Nanobody variants against a PQQ-binding-like beta-propeller repeat protein

The starting design is a 119-residue nanobody (VHH) modelled against a PQQ-binding-like beta-propeller repeat protein from Nonomuraea wenchangensis, or possibly one domain of it. Every structure here is computed, and every outcome is inferred from those structures rather than measured.

Target sequence: MDVATGKSRWRSPVEALSSPLTVAGGTVYLGGYSGRLDALDAATGRPRRSFHDRDEAILQQVVAGGMIYLRNRSDYWLYAIDAAGGNLQWRLRTSFLPRSLVVSEGMVYMITRGKVVAVTA

Starting nanobody: QVQLVESGGGLVQAGGSLRLSCGASGTKDRVEEMGWYRQASGKQRELVASITYGGNAEYADSVKGRFTISRDNAKNTVYLQMNSLKPEDTAVYYCKAFIKRGLLLYPYWGQGTQVTVSS

Folding the sequences together gives this model.
Amino acid sequence: MDVATGKSRWRSPVEALSSPLTVAGGTVYLGGYSGRLDALDAATGRPRRSFHDRDEAILQQVVAGGMIYLRNRSDYWLYAIDAAGGNLQWRLRTSFLPRSLVVSEGMVYMITRGKVVAVTA
Amino acid sequence: QVQLVESGGGLVQAGGSLRLSCGASGTKDRVEEMGWYRQASGKQRELVASITYGGNAEYADSVKGRFTISRDNAKNTVYLQMNSLKPEDTAVYYCKAFIKRGLLLYPYWGQGTQVTVSS
Repeated sequence: MDVATGKSRWRSPVEALSSPLTVAGGTVYLGGYSGRLDALDAATGRPRRSFHDRDEAILQQVVAGGMIYLRNRSDYWLYAIDAAGGNLQWRLRTSFLPRSLVVSEGMVYMITRGKVVAVTA
Repeated sequence: QVQLVESGGGLVQAGGSLRLSCGASGTKDRVEEMGWYRQASGKQRELVASITYGGNAEYADSVKGRFTISRDNAKNTVYLQMNSLKPEDTAVYYCKAFIKRGLLLYPYWGQGTQVTVSS
């Protein structure tokens, strides 16, 4: 939608989403219940690429510094995916289910059961 | 440099068996998880089975009861015993390993081996 006019710019069909919409670097990221992360061109809504590693609903993705950081519903992993190529770069086992991810200045911050945990990315 | 080398693929009739092997070399770091993915023509790559260093295995629903994953930690080698093969099992099978460096697990892929199940 054009913010100056309120007019629709484009529409694209999407599967049922399990994560909040994320926009970064001209790309719209959509996390689905299937565990697929879709990437659309922000200007046109055309598909660019998708990522799918596990069949677990994606709960959150955060895009920063050319990386996509992702958590899903049923496993105890933080995933780091290269945004340009769409390839998993690494994963980190957590002993707790992360509730929220924030990325700042090369650090990934996670909130779990009354604690803030920071991981160098 | 880390290398994953698959072997054991080939052509087999439905109802037959194959055993895949994959050895990881070129690392002194612990190989925390090894597994098999497959990609049929025109489809996305899917997990078939994985196994942790401690021997905990996970299987796709479509292969439970027919496929068995195992590993030899001393050789950094993972095996997939595939029994009661069906034409639907036809795919390129890829070995995947996660190698732990510090707290992070880094993924590595093999080049793939073709499995073809004829009716």

Residues are numbered sequentially along each chain, without an antibody numbering scheme. The nanobody lays its CDR3 loop along the target strand that runs through Q89, W90, R91 and L92. Binder F98 rests against target L88 and R91, L104 against W90 and L92, Y106 against W90, and P107 against L88 and Q89. Binder L105 touches target W77 and R91, and its backbone hydrogen-bonds to the backbone of R91. Salt bridges join binder E33 in CDR1 to target R91, binder E58 in CDR2 to target R54, and binder K96 in CDR3 to target D53.

Each variant carries one mutation in the nanobody and is compared with the running best, which at first is the starting design.

L104→P, in CDR3, gives a predicted loss. The leucine lies against target W90 and L92, whereas the proline variant cannot be placed on the target with confidence. Proline restricts the backbone and has no amide hydrogen, so it may distort the loop right beside the backbone hydrogen bond made by binder residue 105. The starting design remains the running best.

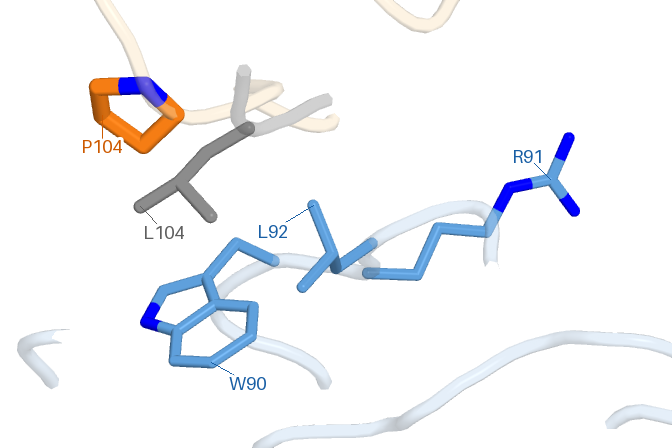
L104→P laid onto the earlier design's pose near target W90, R91 and L92, with the old side chain in gray, the new one in orange and target residues in blue. Each close-up shows one of several predicted models, with close polar atoms joined by dashes; the text follows the consensus of the predictions, so the two can differ.

At the same position, L104→K brings a predicted gain. Lysine keeps the contact with target W90 and adds hydrogen bonds to the backbone of T120 and A121, at the end of the target chain. It gives up target L92, but neighbouring binder L103 now lies against that residue. Lysine probably suits the site because its hydrocarbon stem can rest on the tryptophan while its amino group reaches backbone oxygens farther away. K104 is carried forward.

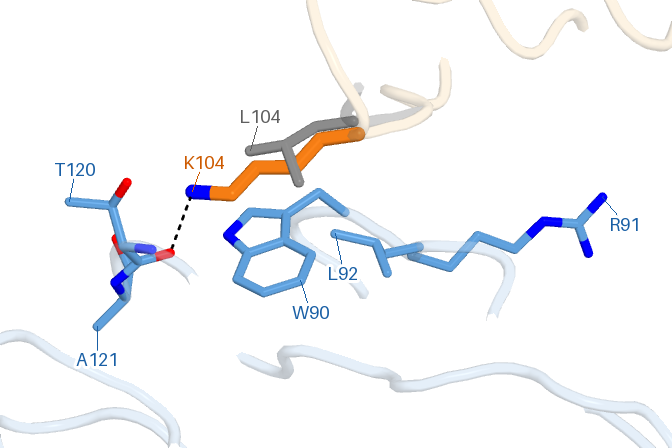
L104→K with target W90, R91, L92, T120 and A121.

Y106→R, further along CDR3, is a predicted loss. Both the tyrosine and the arginine lie against target W90, so the contacts alone do not explain the difference. An aromatic ring may fit the tryptophan better than a flexible, charged side chain that finds no acidic partner. Y106 stays.

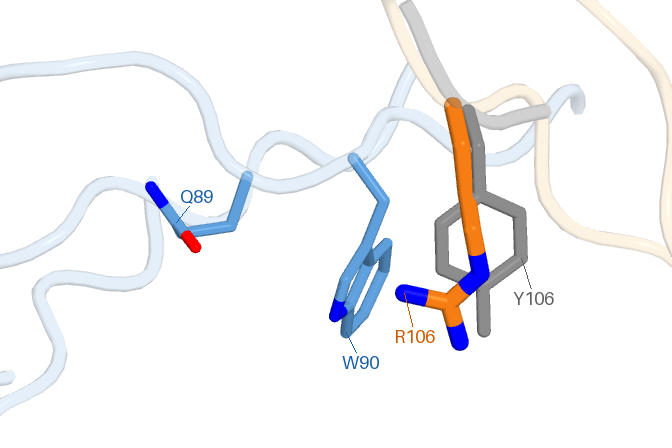
Y106→R beside target Q89 and W90.

With F98→Q, also in CDR3, the predicted loss is large. Phenylalanine covers target L88 and R91, and with glutamine the model no longer settles on a reliable binding arrangement. A flat, nonpolar ring can lie against both a leucine and the long side chain of an arginine, and a polar amide is probably a poor substitute for that surface. The mutation is dropped.

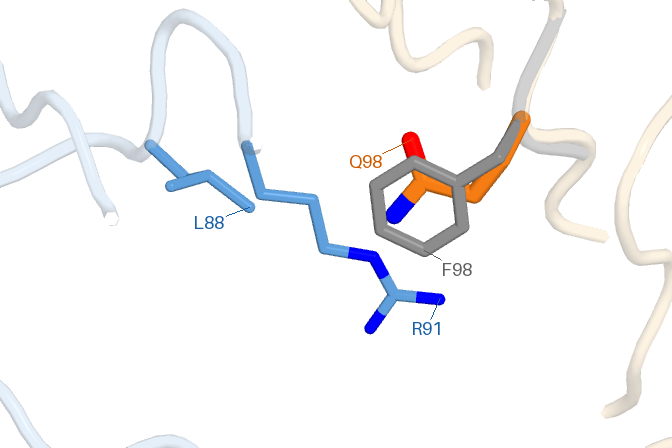
F98→Q superimposed on the earlier design's pose, with target L88 and R91.

K96→R, at the base of CDR3, yields a predicted gain. In the running best, the lysine only grazes target D53, although it formed a salt bridge there in the starting design. Arginine restores that bridge. The charge is the same, so the benefit likely comes from arginine's longer reach and its broad guanidinium group, which pairs well with a carboxylate. The running best now carries R96 and K104.

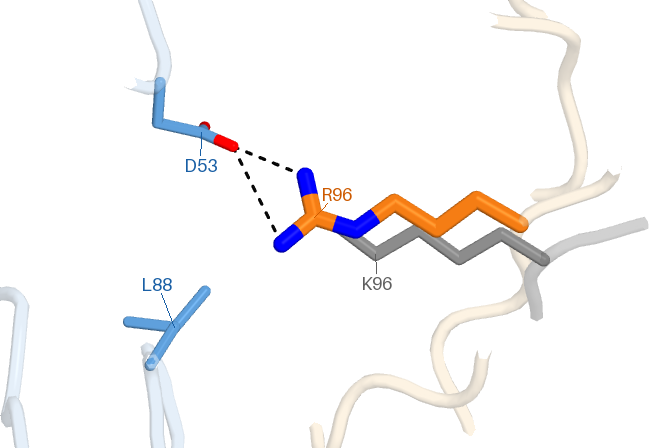
K96→R with target D53 and L88.

A large predicted loss follows from K104→T. Lysine rests on target W90 and bonds to the backbone of T120 and A121, while the threonine variant has no dependable placement on the target. Threonine can form hydrogen bonds, but it is probably too short to reach those partners and offers little surface to the tryptophan. K104 is kept.

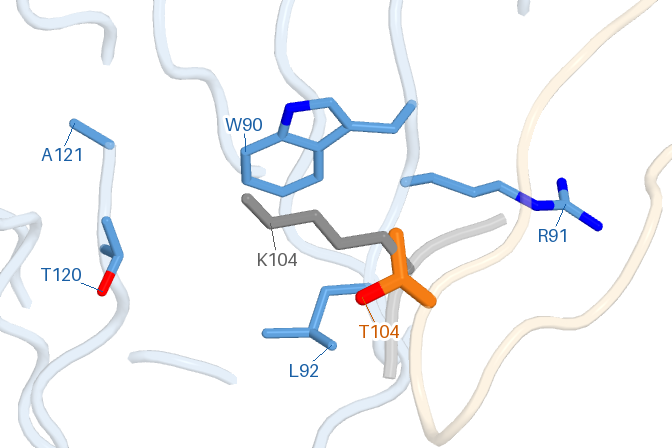
K104→T near target W90, L92, T120 and A121.

P107→R, toward the end of CDR3, also produces a large predicted loss. Proline sits against target L88 and Q89, and once it is replaced the position of the nanobody becomes uncertain. The compact ring may both fit this spot and hold the loop in shape, and a long, charged arginine would do neither. This variant cannot separate the two roles. P107 stays.

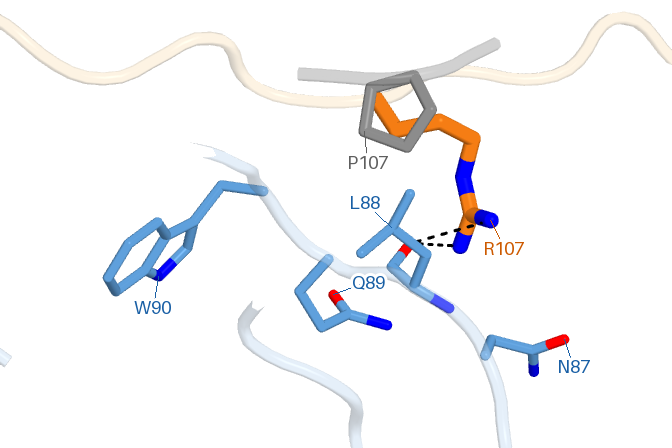
P107→R beside target N87, L88, Q89 and W90.

F98→E comes out as a predicted loss. Glutamate stays against target R91 and forms a salt bridge with it, but the phenylalanine's contact with target L88 is gone. Elsewhere, binder E58 loses its salt bridge to target R54, and binder L105 no longer lies against the R91 side chain. The new charge pair apparently does not make up for these losses, and F98 is retained.

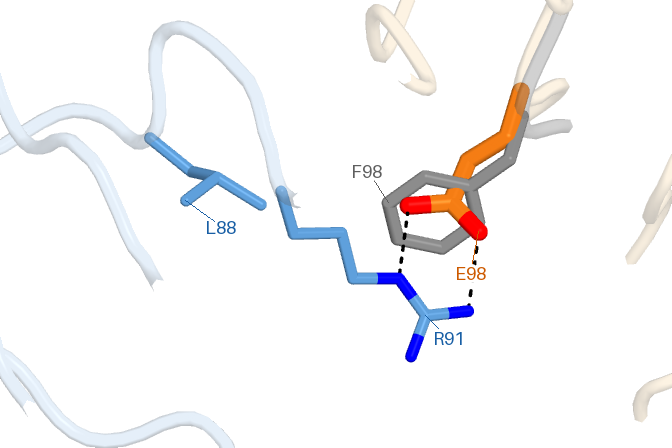
F98→E with target L88 and R91.

For L105→E, in CDR3, the result is a predicted gain. Glutamate preserves what leucine does here, touching target W77 and R91 and keeping the backbone hydrogen bond to R91, and it adds a salt bridge to that arginine. The contrast with F98→E suggests that an acid near R91 helps when it comes without sacrificing existing contacts. E105 joins R96 and K104 in the running best.

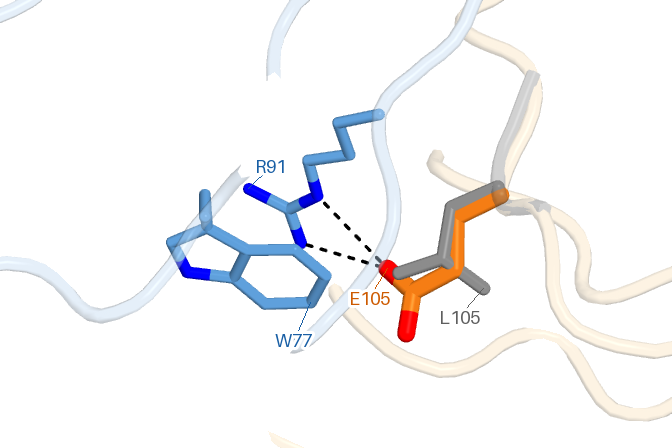
L105→E with target W77 and R91.

F98→H leads to a predicted loss. Histidine keeps a ring against target R91 but no longer touches L88. New hydrogen bonds appear from the nanobody framework, Y37 to target D53 and Q44 to target S50, while binder R96 comes close to the like charge of target R91. That repulsion may contribute, but the missing L88 contact is what this variant shares with F98→E. The running best is unchanged.

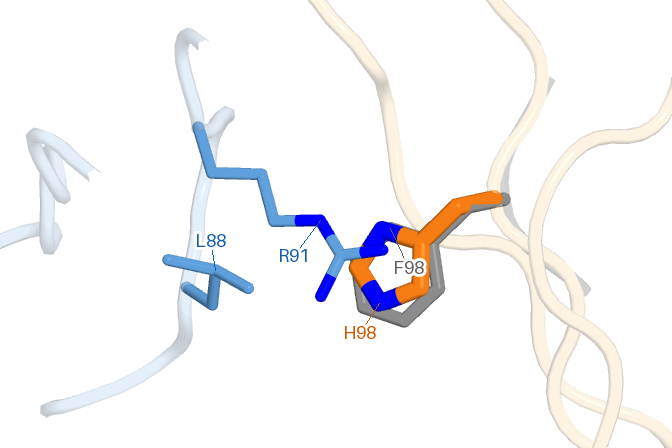
F98→H beside target L88 and R91.

The outcome of F98→L is likewise a predicted loss. Leucine touches target R91 but, unlike phenylalanine, misses L88. The framework hydrogen bonds from Y37 to target D53 and from Q44 to target S50 appear again, and binder K104 takes over the contact with target L92 from L103. Neither a smaller ring nor a nonpolar side chain is enough, which suggests that phenylalanine's size and shape are what let it span L88 and R91. F98 stays.

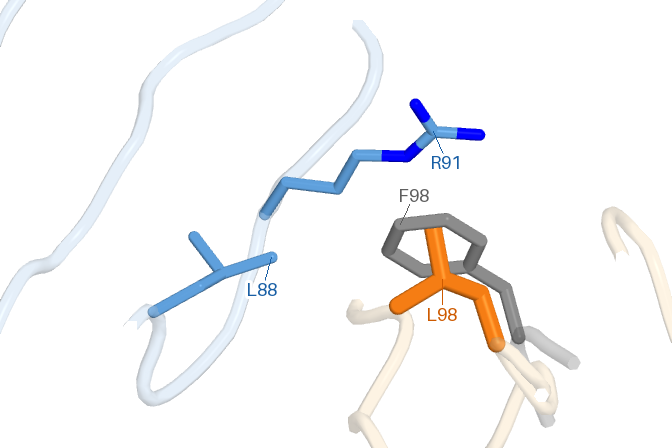
F98→L beside target L88 and R91.

K104→I registers a predicted loss. Isoleucine still lies against target W90, but it has no side-chain donor for the backbone of T120 and A121, and binder L103 loses its contact with target L92. Together with the leucine of the starting design, this suggests that covering the tryptophan is only part of the job, and that lysine's long reach and polar tip supply the rest. The mutation is not kept.

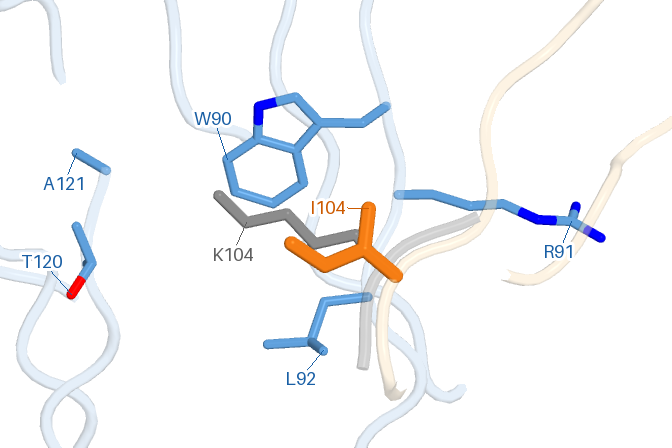
K104→I with target W90, L92, T120 and A121.

L103→Y, one position earlier in CDR3, makes no appreciable predicted difference. Leucine rests on target L92, whereas tyrosine only brushes R91, L92 and R93. The larger ring finds no close fit, yet loosening the L92 contact seems to cost little. The running best keeps L103.

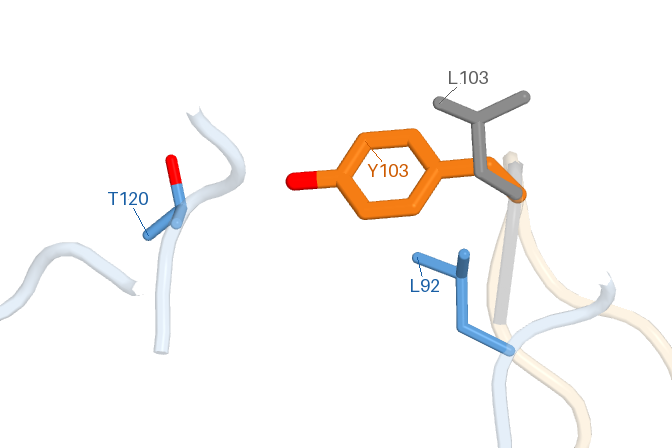
L103→Y near target L92 and T120.

E105→T results in a predicted loss. Threonine keeps the backbone hydrogen bond and still touches target R91, but the salt bridge and the contact with target W77 both disappear. A short, neutral side chain seems unable to serve the tryptophan and the arginine together as glutamate does. E105 stays.

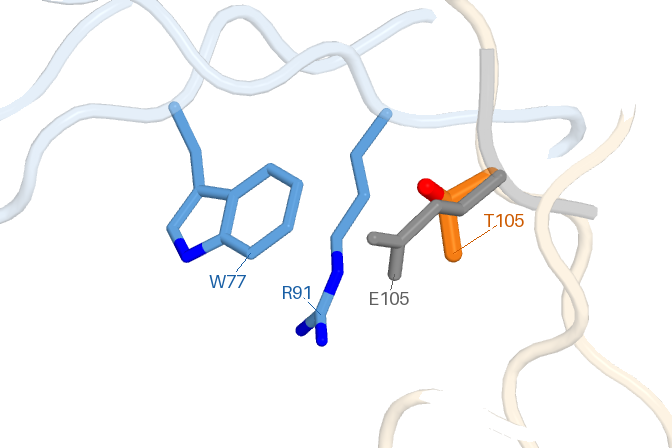
E105→T with target W77 and R91.

L103→W leaves the prediction about level. Like tyrosine, tryptophan trades the leucine's contact with target L92 for glancing contacts with R91, L92 and R93. Both aromatic residues are tolerated without benefit, so this position probably lies at the rim of the interface, with room to spare. L103 is again retained.

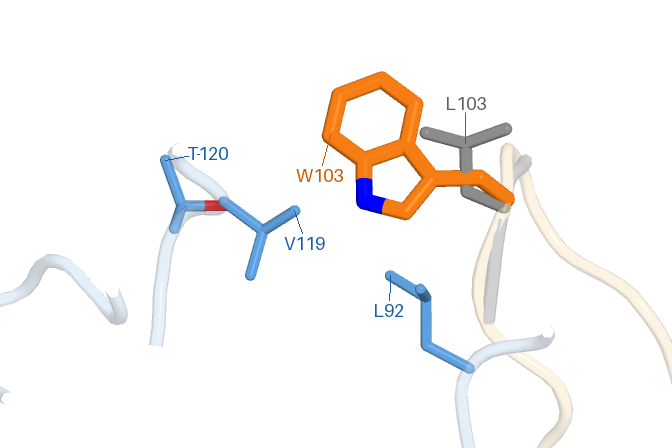
L103→W near target L92, V119 and T120.

In CDR2, E58→L gives neither a predicted gain nor a predicted loss of any note. By now the glutamate is only in marginal contact with target R54, and leucine has no consistent contact with the target. The salt bridge seen in the starting design therefore seems dispensable in the running best, which keeps E58.

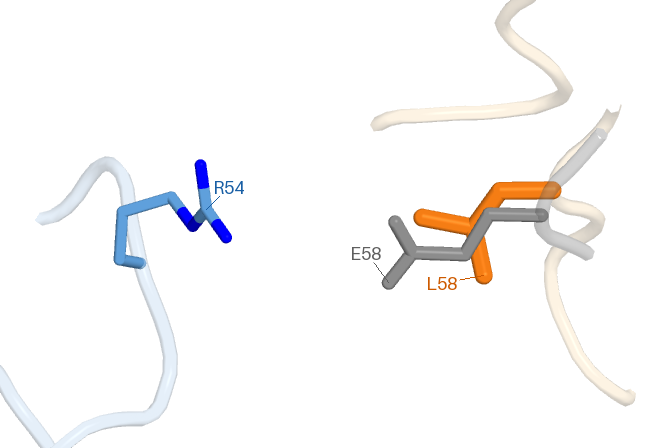
E58→L near target R54.

E105→A is a predicted loss. Alanine retains only the backbone hydrogen bond to target R91, giving up the salt bridge and the side-chain contacts with W77 and R91. Binder E33 gains a salt bridge to target R54, which apparently does not compensate. The backbone bond persists with leucine, glutamate, threonine and alanine alike, so the differences at this position most likely come from the side chain. E105 is kept.

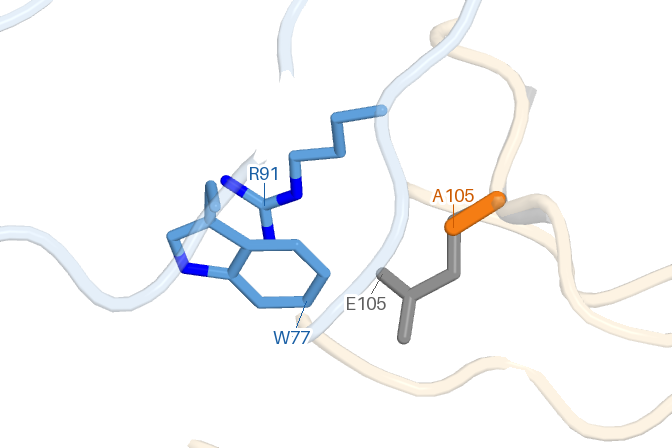
E105→A with target W77 and R91.

The best design overall carries K96→R, L104→K and L105→E, all in CDR3. It shows a large predicted gain over the starting design, and its modelled interface is moderately confident.

Final nanobody: QVQLVESGGGLVQAGGSLRLSCGASGTKDRVEEMGWYRQASGKQRELVASITYGGNAEYADSVKGRFTISRDNAKNTVYLQMNSLKPEDTAVYYCRAFIKRGLKEYPYWGQGTQVTVSS

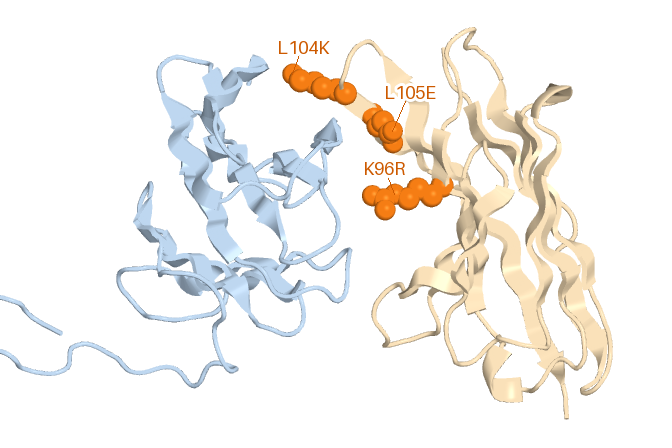
The whole final complex, with the target in pale blue, the nanobody in pale orange and the side chains that differ from the start as orange spheres.

For this target, the predictions favor a CDR3 that lies along the strand from Q89 to L92, with a backbone hydrogen bond to R91 and side chains matched to the surface around it. Binder position 98 does best with phenylalanine, spanning target L88 and R91. Position 107 favors proline against L88 and Q89, and position 106 favors tyrosine against W90, although each was compared only with arginine.

The favored charged residues are those that reach a specific partner: arginine at 96 for target D53, lysine at 104 to cross W90 and bond to the backbone of T120 and A121, and glutamate at 105 to touch W77 and pair with R91. Binder E33 also pairs with R91 but was never varied. Positions 58 and 103 appear tolerant of the changes tried.

The predictions argue against replacing F98 with a polar or smaller side chain, even one that adds a salt bridge. They also disfavor proline, threonine or isoleucine at 104, short neutral side chains at 105, and arginine at 106 or 107.